The target is a plasmid stabilization protein from Methanomicrobia.

Target sequence: MQSFHITFKSGVEKDLKKIAREFIPSLLEKAESLAKDPIPRDCVKISGAENYYRVRSGEYRIIYQVLRDEREVVIHYIRHRRVVYRHF

Starting nanobody, numbered sequentially along the chain: EVQLVESGGGLVQPGGSLRLSCAASGRIFRVVWPGWFRQAPGKGRELVASILAPGDKPYYPDSVEGRFTISRDNAKRMVYLQMNSLRAEDTAVYYCAALFYPSSDRLYLYWGQGTQVTVSS

Predicted starting complex, target first:
């Protein structure tokens, strides 16, 4: 099975500015791992949003969408777990 | 097609210096985050320098702070890593990586092929 293609929404640029710099490499690696396994056992499907999922990496959450026809995983947000926000 | 190509690695004595270069080619609208990583045999990949936006303060882990300097030349699409006061424990394959826009609405992450740095007597 062909791997998925990983892309990031422009909002992730702003998210990265808020992330402690030492965690950025592991977050990018976690996002890239979704290319081989877009729905890993540790993901959570987000209710109320079609094809949206969440995975954990340390204190952070990666919110992404799986586009099966395009063979694409779109990373929408990378946010700290303490950020209680209307999106997740 | 976007490519990142590292150069400038080699063999150097302890206390020496090397300057690594990362050349970006292909369709790139804007680079958001350039970074340098290294991987020693049997170890995980470690960030050694990064910068988020032009004018932002660079980030360095304690292991290289004061010895390594990241810089960029946007006109030439180049990112550099100046490595001074090299130690045996700096021996690794060094990779550049970049998160960039090829167009206006999506970011992509690319890694270079790596360049070997060996610090030995």
């Amino acid at each position: 099975m062909q791997s998925f293609h990983i892309t990031f929404k422009s909002g992730v640029e702003k998210d990265l500015k808020k992330i402690a710099r030492e965690f950025i490499p592991s977050l990018l690696e976690k996002a890239e791992s979704l290319a081989k396994d877009p729905i890993p056992r540790d993901c959570v499907k987000i209710s109320g949003a079609e094809n949206y999922y969440r995975v954990r990496s340390g204190e952070y959450r990666i919110i992404y969408q799986v586009l099966r026809d395009e063979r694409e995983v779109v990373i929408h947000y990378i946010r700290h777990r303490r950020v209680v926000y209307r999106h997740f | 097609e976007v490519q990142l190509v590292e150069s400038g690695g080699g063999l150097v004595q302890p206390g020496g210096s090397l300057r690594l270069s990362c050349a970006a080619s292909g369709r790139i609208f804007r680079v958001v985050w350039p970074g340098w990583f290294r991987q020693a045999p049997g170890k995980g990949r470690e960030l050694v320098a990064s910068i988020l936006a032009p004018g932002d303060k660079p980030y360095y882990p304690d292991s290289v702070e004061g010895r390594f300097t990241i810089s960029r030349d946007n006109a030439k699409r180049m990112v550099y890593l100046q490595m001074n006061s090299l130690r045996a424990e700096d021996t690794a394959v060094y990779y550049c990586a970049a998160l960039f826009y090829p167009s206006s609405d999506r970011l992509y992450l690319y890694w270079g092929q790596g360049t070997q740095v060996t610090v030995s007597s």

All structures and binding effects here are predicted by computation, not measured in a laboratory.

Where does the variant with CDR2 swaps P54S, G55D and K57S land relative to the starting template?

Result: Above it, by prediction, so it becomes the template. P54 and G55 had no lasting contacts. Now S54 rests against target K17, D55 forms a salt bridge with target R21, and S57 hydrogen-bonds to R21, as K57 did through a backbone bond. Trading positive charge for negative plausibly suits this basic patch.

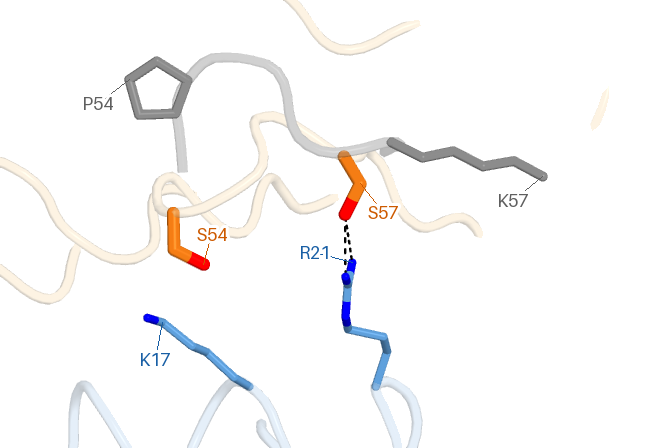
K57S and P54S beside target K17 and R21, with old side chains gray, new ones orange and target residues blue. Here and below, any dashes link polar atoms that lie close in one sampled model; the description keeps to bonds found in a majority of the models.

What's the predicted effect of V32N, S57Y and L109H on binding?

Result: Negative, and strongly so. V32 in CDR1 lay against target E13, S57 bonded to target R21, and L109 in CDR3 covered target L28 and E32. The variant has no reliable pose, so contacts cannot explain the fall. We keep the template.

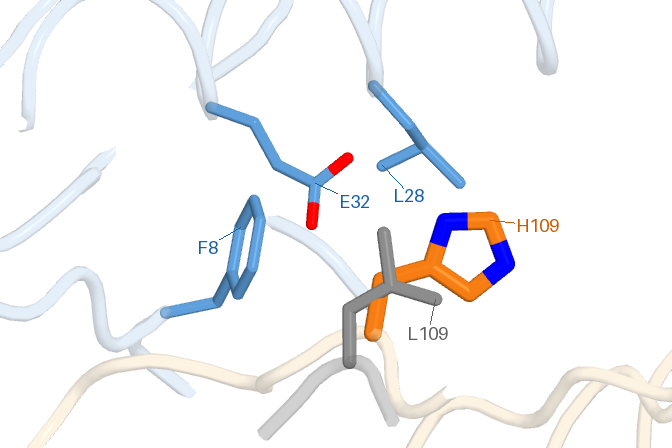
L109H near target F8, L28 and E32, with the variant laid onto the earlier pose.

Would you classify predicted binding with F29L, L52M and L107M as increased, decreased or unchanged?

Result: Increased, and all three swaps carry forward. In CDR3, M107 keeps the backbone hydrogen bond to target F8 and the packing on F8 and E13, and adds target V12. Flexible methionine may fill this partly hydrophobic site better. M52 meets target L16 and R21 as leucine did, and position 29 stays out of steady contact.

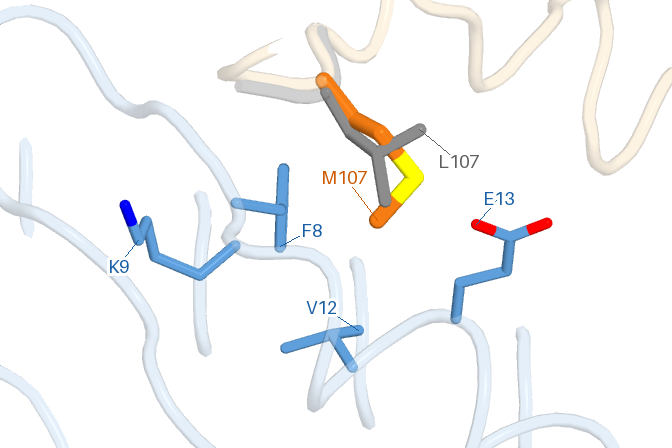
L107M beside target F8, K9, V12 and E13.

Where does the variant with P34D in CDR1 and F100A in CDR3 land?

Result: Above the template in the prediction, and it takes over. Neither position holds a contact before or after, so the benefit is presumably indirect. Elsewhere, binder W33 regains target P25, while framework F37 packs against target E29 and framework R45 forms a salt bridge with it.

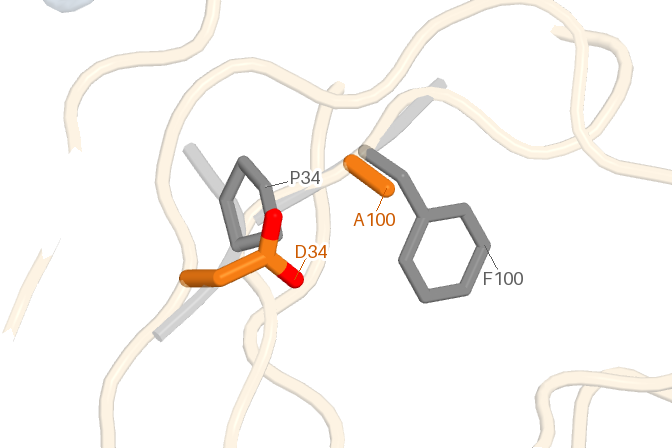
P34D and F100A, with no target residue close enough to draw.

What do the CDR3 swaps L99F and R106K do to predicted binding?

Result: Negative, by a wide margin; the template stays. F99 reaches beyond target F8 to V12, L16 and L28, but binder M52 loses target L16 and K17. K106 keeps the salt bridge to target E72 yet gives up arginine's packing on target K9 and V74. The ring may crowd the interface, though either swap could be responsible.

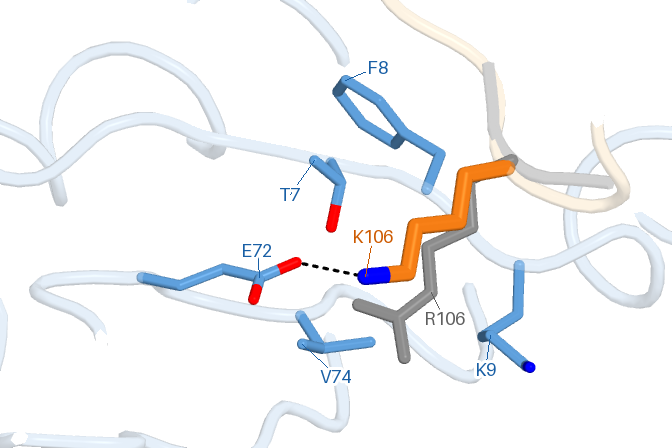
R106K among target T7, F8, K9, E72 and V74.

Is predicted binding increased, decreased or unchanged by Y101W, D105E and M107I in CDR3?

Result: Essentially unchanged, so none is adopted. W101 preserves the hydrogen bond to target E13 and adds packing on target S10. I107 holds target F8 but loses V12 and E13, while position 105 stays peripheral. Gains and losses may cancel.

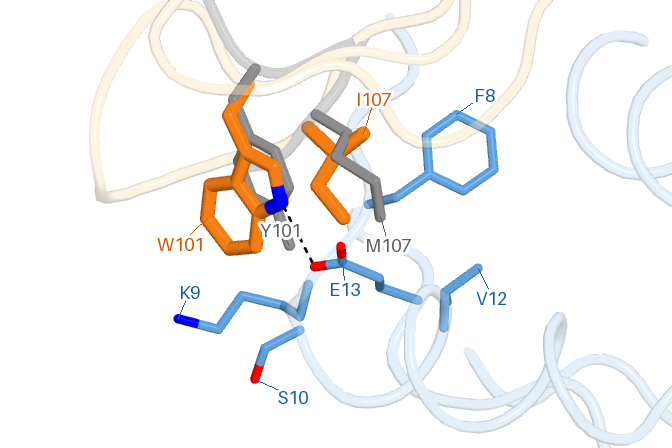
M107I and Y101W near target F8, S10, V12 and E13.

Where do D55G, S57E and Y108K put the design relative to the template?

Result: On par, as modelled, and the template stands. G55 gives up the salt bridge to target R21, while E57 makes a backbone hydrogen bond to that arginine and may keep the charge nearby favorable. In CDR3, K108 only grazes the target strand where tyrosine packed on T7.

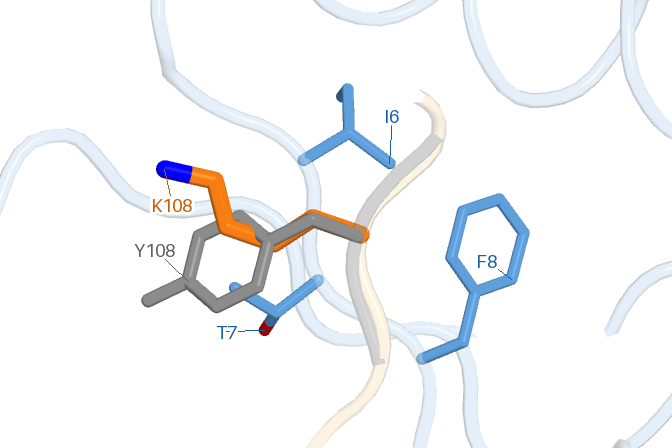
Y108K alongside target I6, T7 and F8.

What verdict describes the predicted effect of D55E, S57L and Y59I in CDR2?

Result: Neutral; we keep the template. E55 maintains the salt bridge with target R21, L57 drops serine's hydrogen bond to it, and I59 packs on target R21 and E22 as tyrosine did. Apparently that hydrogen bond is dispensable, and position 59 can manage without a ring.

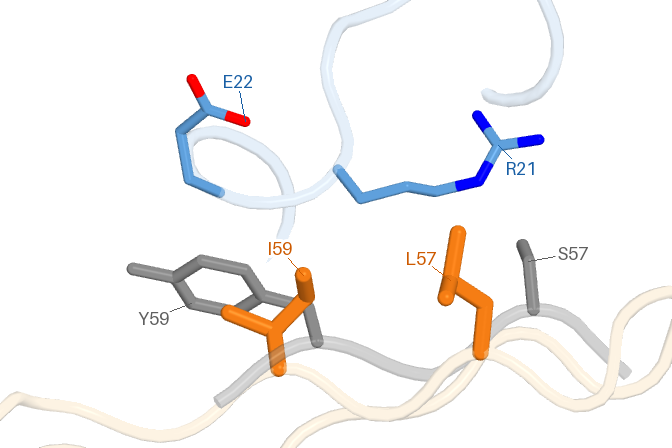
Y59I and S57L near target R21 and E22.

How would you classify predicted binding after M52L and P58T in CDR2?

Result: Unchanged, near enough, and neither is kept. In the current template, M52 touches target L16, K17, R21 and I24; leucine retains only L16 and R21. Position 58 makes no lasting contact either way. Since this reversal costs little, methionine here probably did not drive the earlier gain.

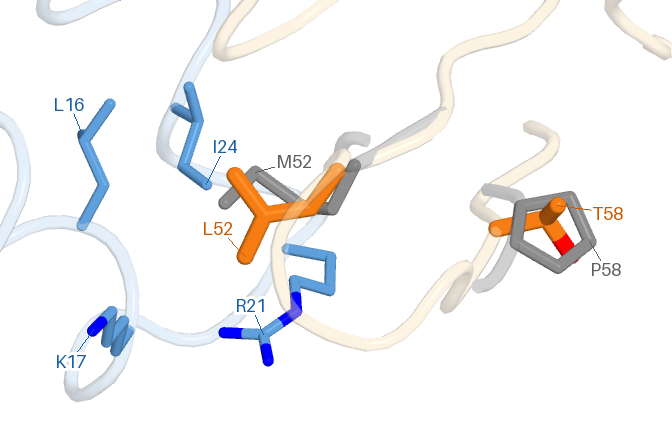
M52L and P58T near target L16, K17, R21 and I24.

Where does the W33Y, Y59K and L109S variant land?

Result: Far below the template in the prediction, so it is dropped. W33 in CDR1 spans target I24, P25 and L28, whereas the smaller tyrosine reaches only I24. S109 hydrogen-bonds to target E32 but abandons L28. K59 loses target E22 and sets a positive charge beside target R21. Uncovering the hydrophobic helix face is a likely cost.

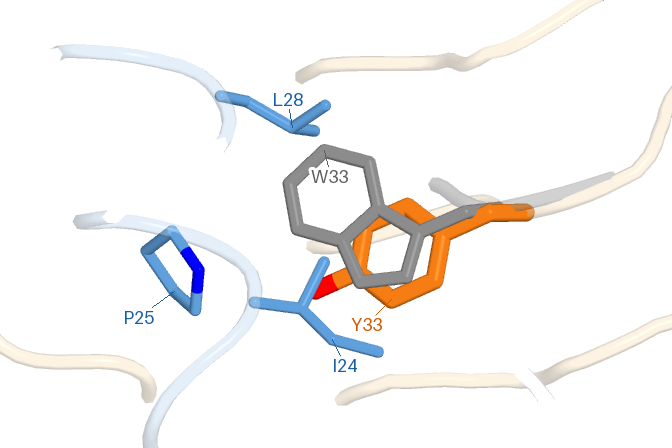
W33Y beside target I24, P25 and L28.

What's the predicted effect of S54G, Y59R and Y101K?

Result: Negative, and the template stays. K101 forms a salt bridge with target E13, replacing tyrosine's hydrogen bond and packing. R59 loses target E22 and lies against target R21, a like charge, while G54 loses only a faint touch on target K17. The new ion pair seems not to repay these losses.

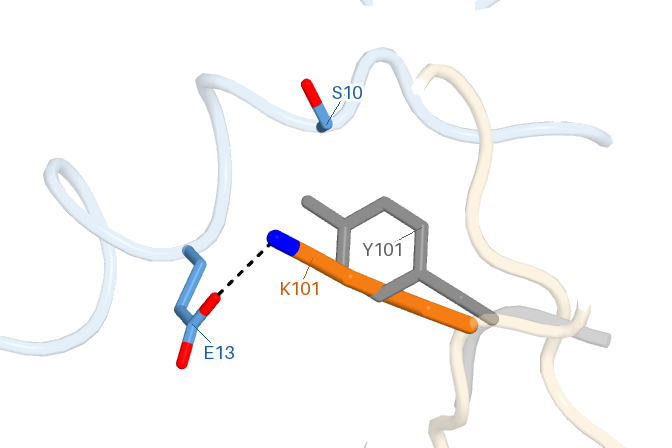
Y101K near target S10 and E13.

Do P58T, S104R and Y108K leave predicted binding increased, decreased or unchanged?

Result: About unchanged, so we pass them over. T58 just brushes target R21, and position 104 in CDR3 remains without steady contact. K108 again loosens the packing on target T7, suggesting that this contact contributes little.

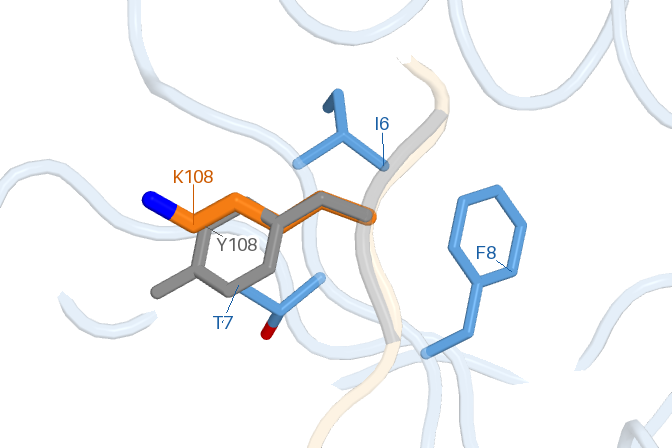
Y108K next to target I6, T7 and F8.

Where does the variant with R30H and Y59F stand against the template?

Result: On par in the model, and not adopted. F59 packs on target R21 and E22 just as tyrosine does, so the hydroxyl looks unnecessary. In CDR1, H30 gives up the salt bridge with target E13 at little apparent cost.

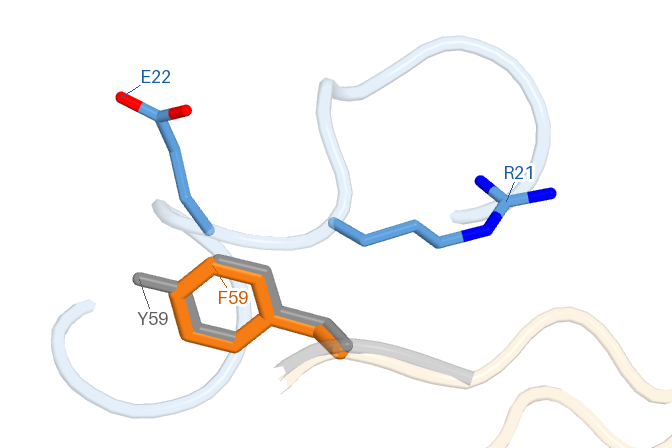
Y59F against target R21 and E22.

How do S57E, S104R and Y108K affect predicted binding?

Result: Neutral, leaving the template in place. E57 trades the hydrogen bond to target R21 for a glancing touch, R104 finds no partner, and K108 skims the strand around target T7. These positions seem to tolerate such charged side chains.

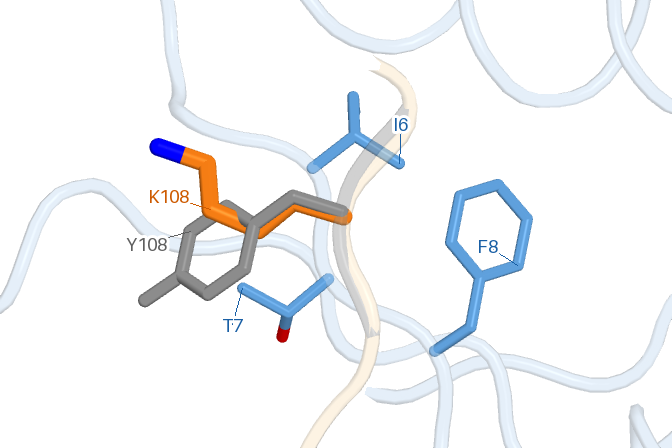
Y108K by target I6, T7 and F8.

With R30Y, S57G and L99R, is predicted binding increased, decreased or unchanged?

Result: Decreased sharply, and the swaps are discarded. The template's residues here engage target E13, R21 and F8 respectively, but the variant yields no trustworthy pose. Forcing a charged arginine into the hydrophobic site by F8 is a plausible cause, though contacts cannot confirm it.

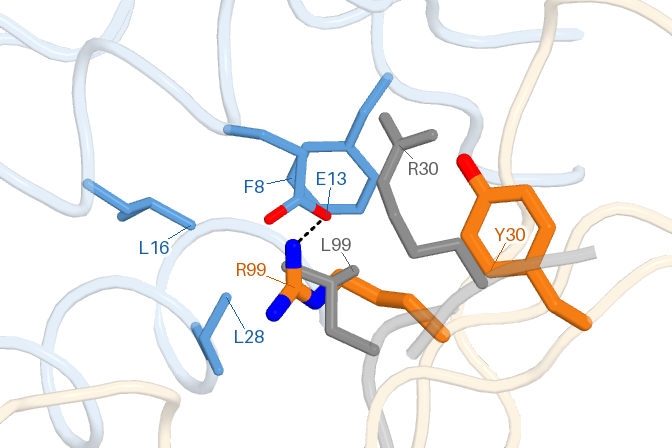
L99R and R30Y near target F8, E13, L16 and L28.

Where do the CDR3 swaps D105S and Y108F leave the design?

Result: Level with the template, by prediction, so nothing carries forward. S105 grazes target S10 as aspartate did, and F108 preserves the packing on target T7. Neither the charge nor the hydroxyl appears to matter much.

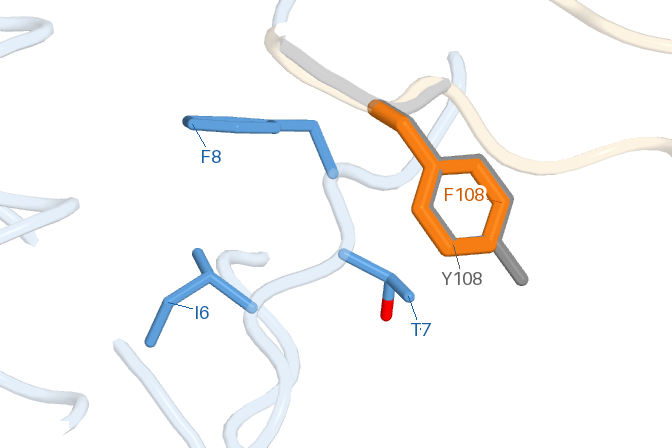
Y108F beside target I6, T7 and F8.

What verdict fits the predicted effect of L99F, S103N and Y108K?

Result: Negative; the template holds. F99 extends past target F8 to V12 and L16, N103 makes no steady contact, and K108 still packs on target T7. Because Y108K is tolerated in other trials, suspicion falls on the bulk at 99.

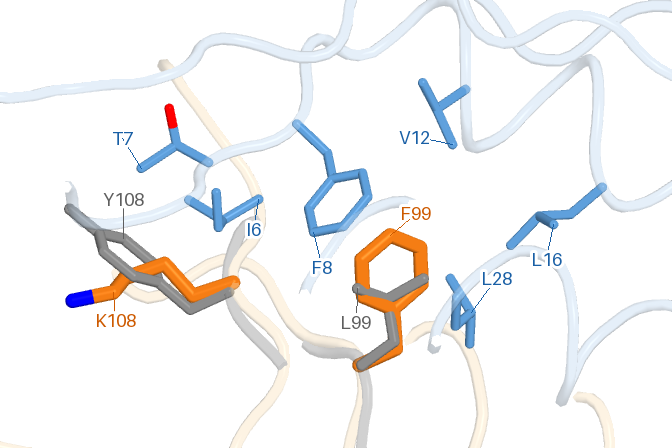
L99F and Y108K near target T7, F8, V12, L16 and L28.

How would you classify predicted binding with M52F, S57E and Y108K?

Result: Roughly unchanged, and we keep the template. F52 covers the same target residues as methionine: L16, K17, R21 and I24. E57 lets go of target R21, and K108 stays on target T7. Position 52 seems to have room for a ring.

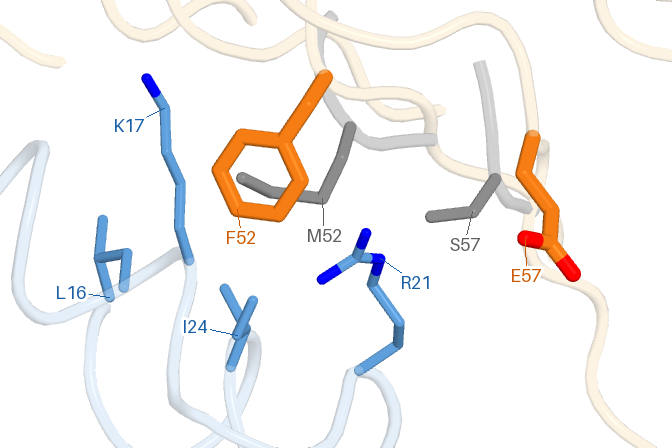
M52F and S57E near target L16, K17, R21 and I24.

Where does the R30F, Y59Q and L99F variant land relative to the template?

Result: Far below it, as predicted, and it is set aside. F30 loses the salt bridge to target E13, and Q59 leaves target E22 and scarcely reaches R21. F99 adds target L16 and L28 to F8, but the pose shifts and binder W33 loses target I24, P25 and L28. The larger ring may displace the tryptophan, although no trial tests L99F alone.

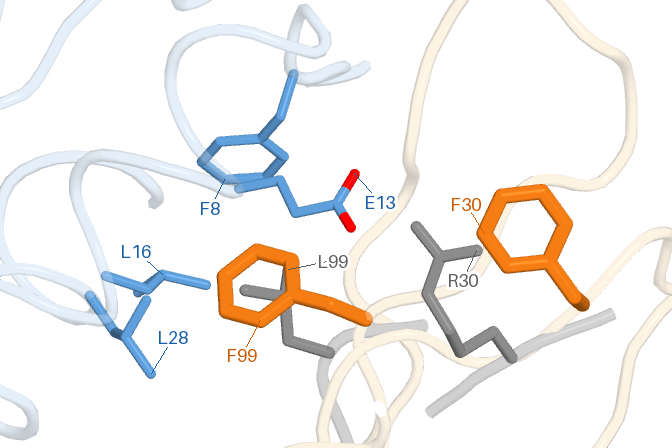
L99F and R30F near target F8, E13, L16 and L28.

The best design is the template from the fourth trial, carrying F29L, P34D, L52M, P54S, G55D, K57S, F100A and L107M. It has a confidently modelled interface and is predicted to bind far better than the start.

Final sequence: EVQLVESGGGLVQPGGSLRLSCAASGRILRVVWDGWFRQAPGKGRELVASIMASDDSPYYPDSVEGRFTISRDNAKRMVYLQMNSLRAEDTAVYYCAALAYPSSDRMYLYWGQGTQVTVSS

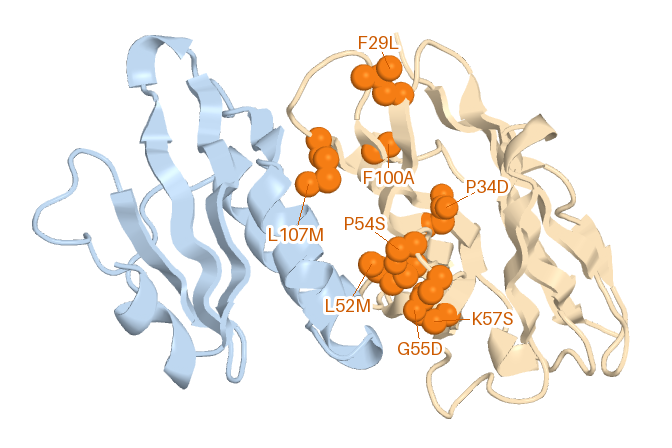
The final complex, target pale blue and binder pale orange, with side chains that differ from the start as orange spheres.

What does this target want from a binder? The predictions favor well-fitted hydrophobic cover: W33 over target I24, P25 and L28, L109 on target L28, L99 on target F8, and M107 pairing with F8's backbone while reaching target V12. Position 52 accepts methionine, leucine or phenylalanine, and position 59 tyrosine, phenylalanine or isoleucine.

Around that core, they favor an acidic CDR2 residue near target R21, an aromatic hydrogen-bond donor at 101 for target E13, and keeping R106 against target E72 and V74. Positions 58, 104, 105 and 108 look permissive.

They argue against bulk or charge at 99, a smaller ring at 33, polar residues at 109, and basic or polar replacements at 59. Since swaps always came in groups, each of these preferences is an inference.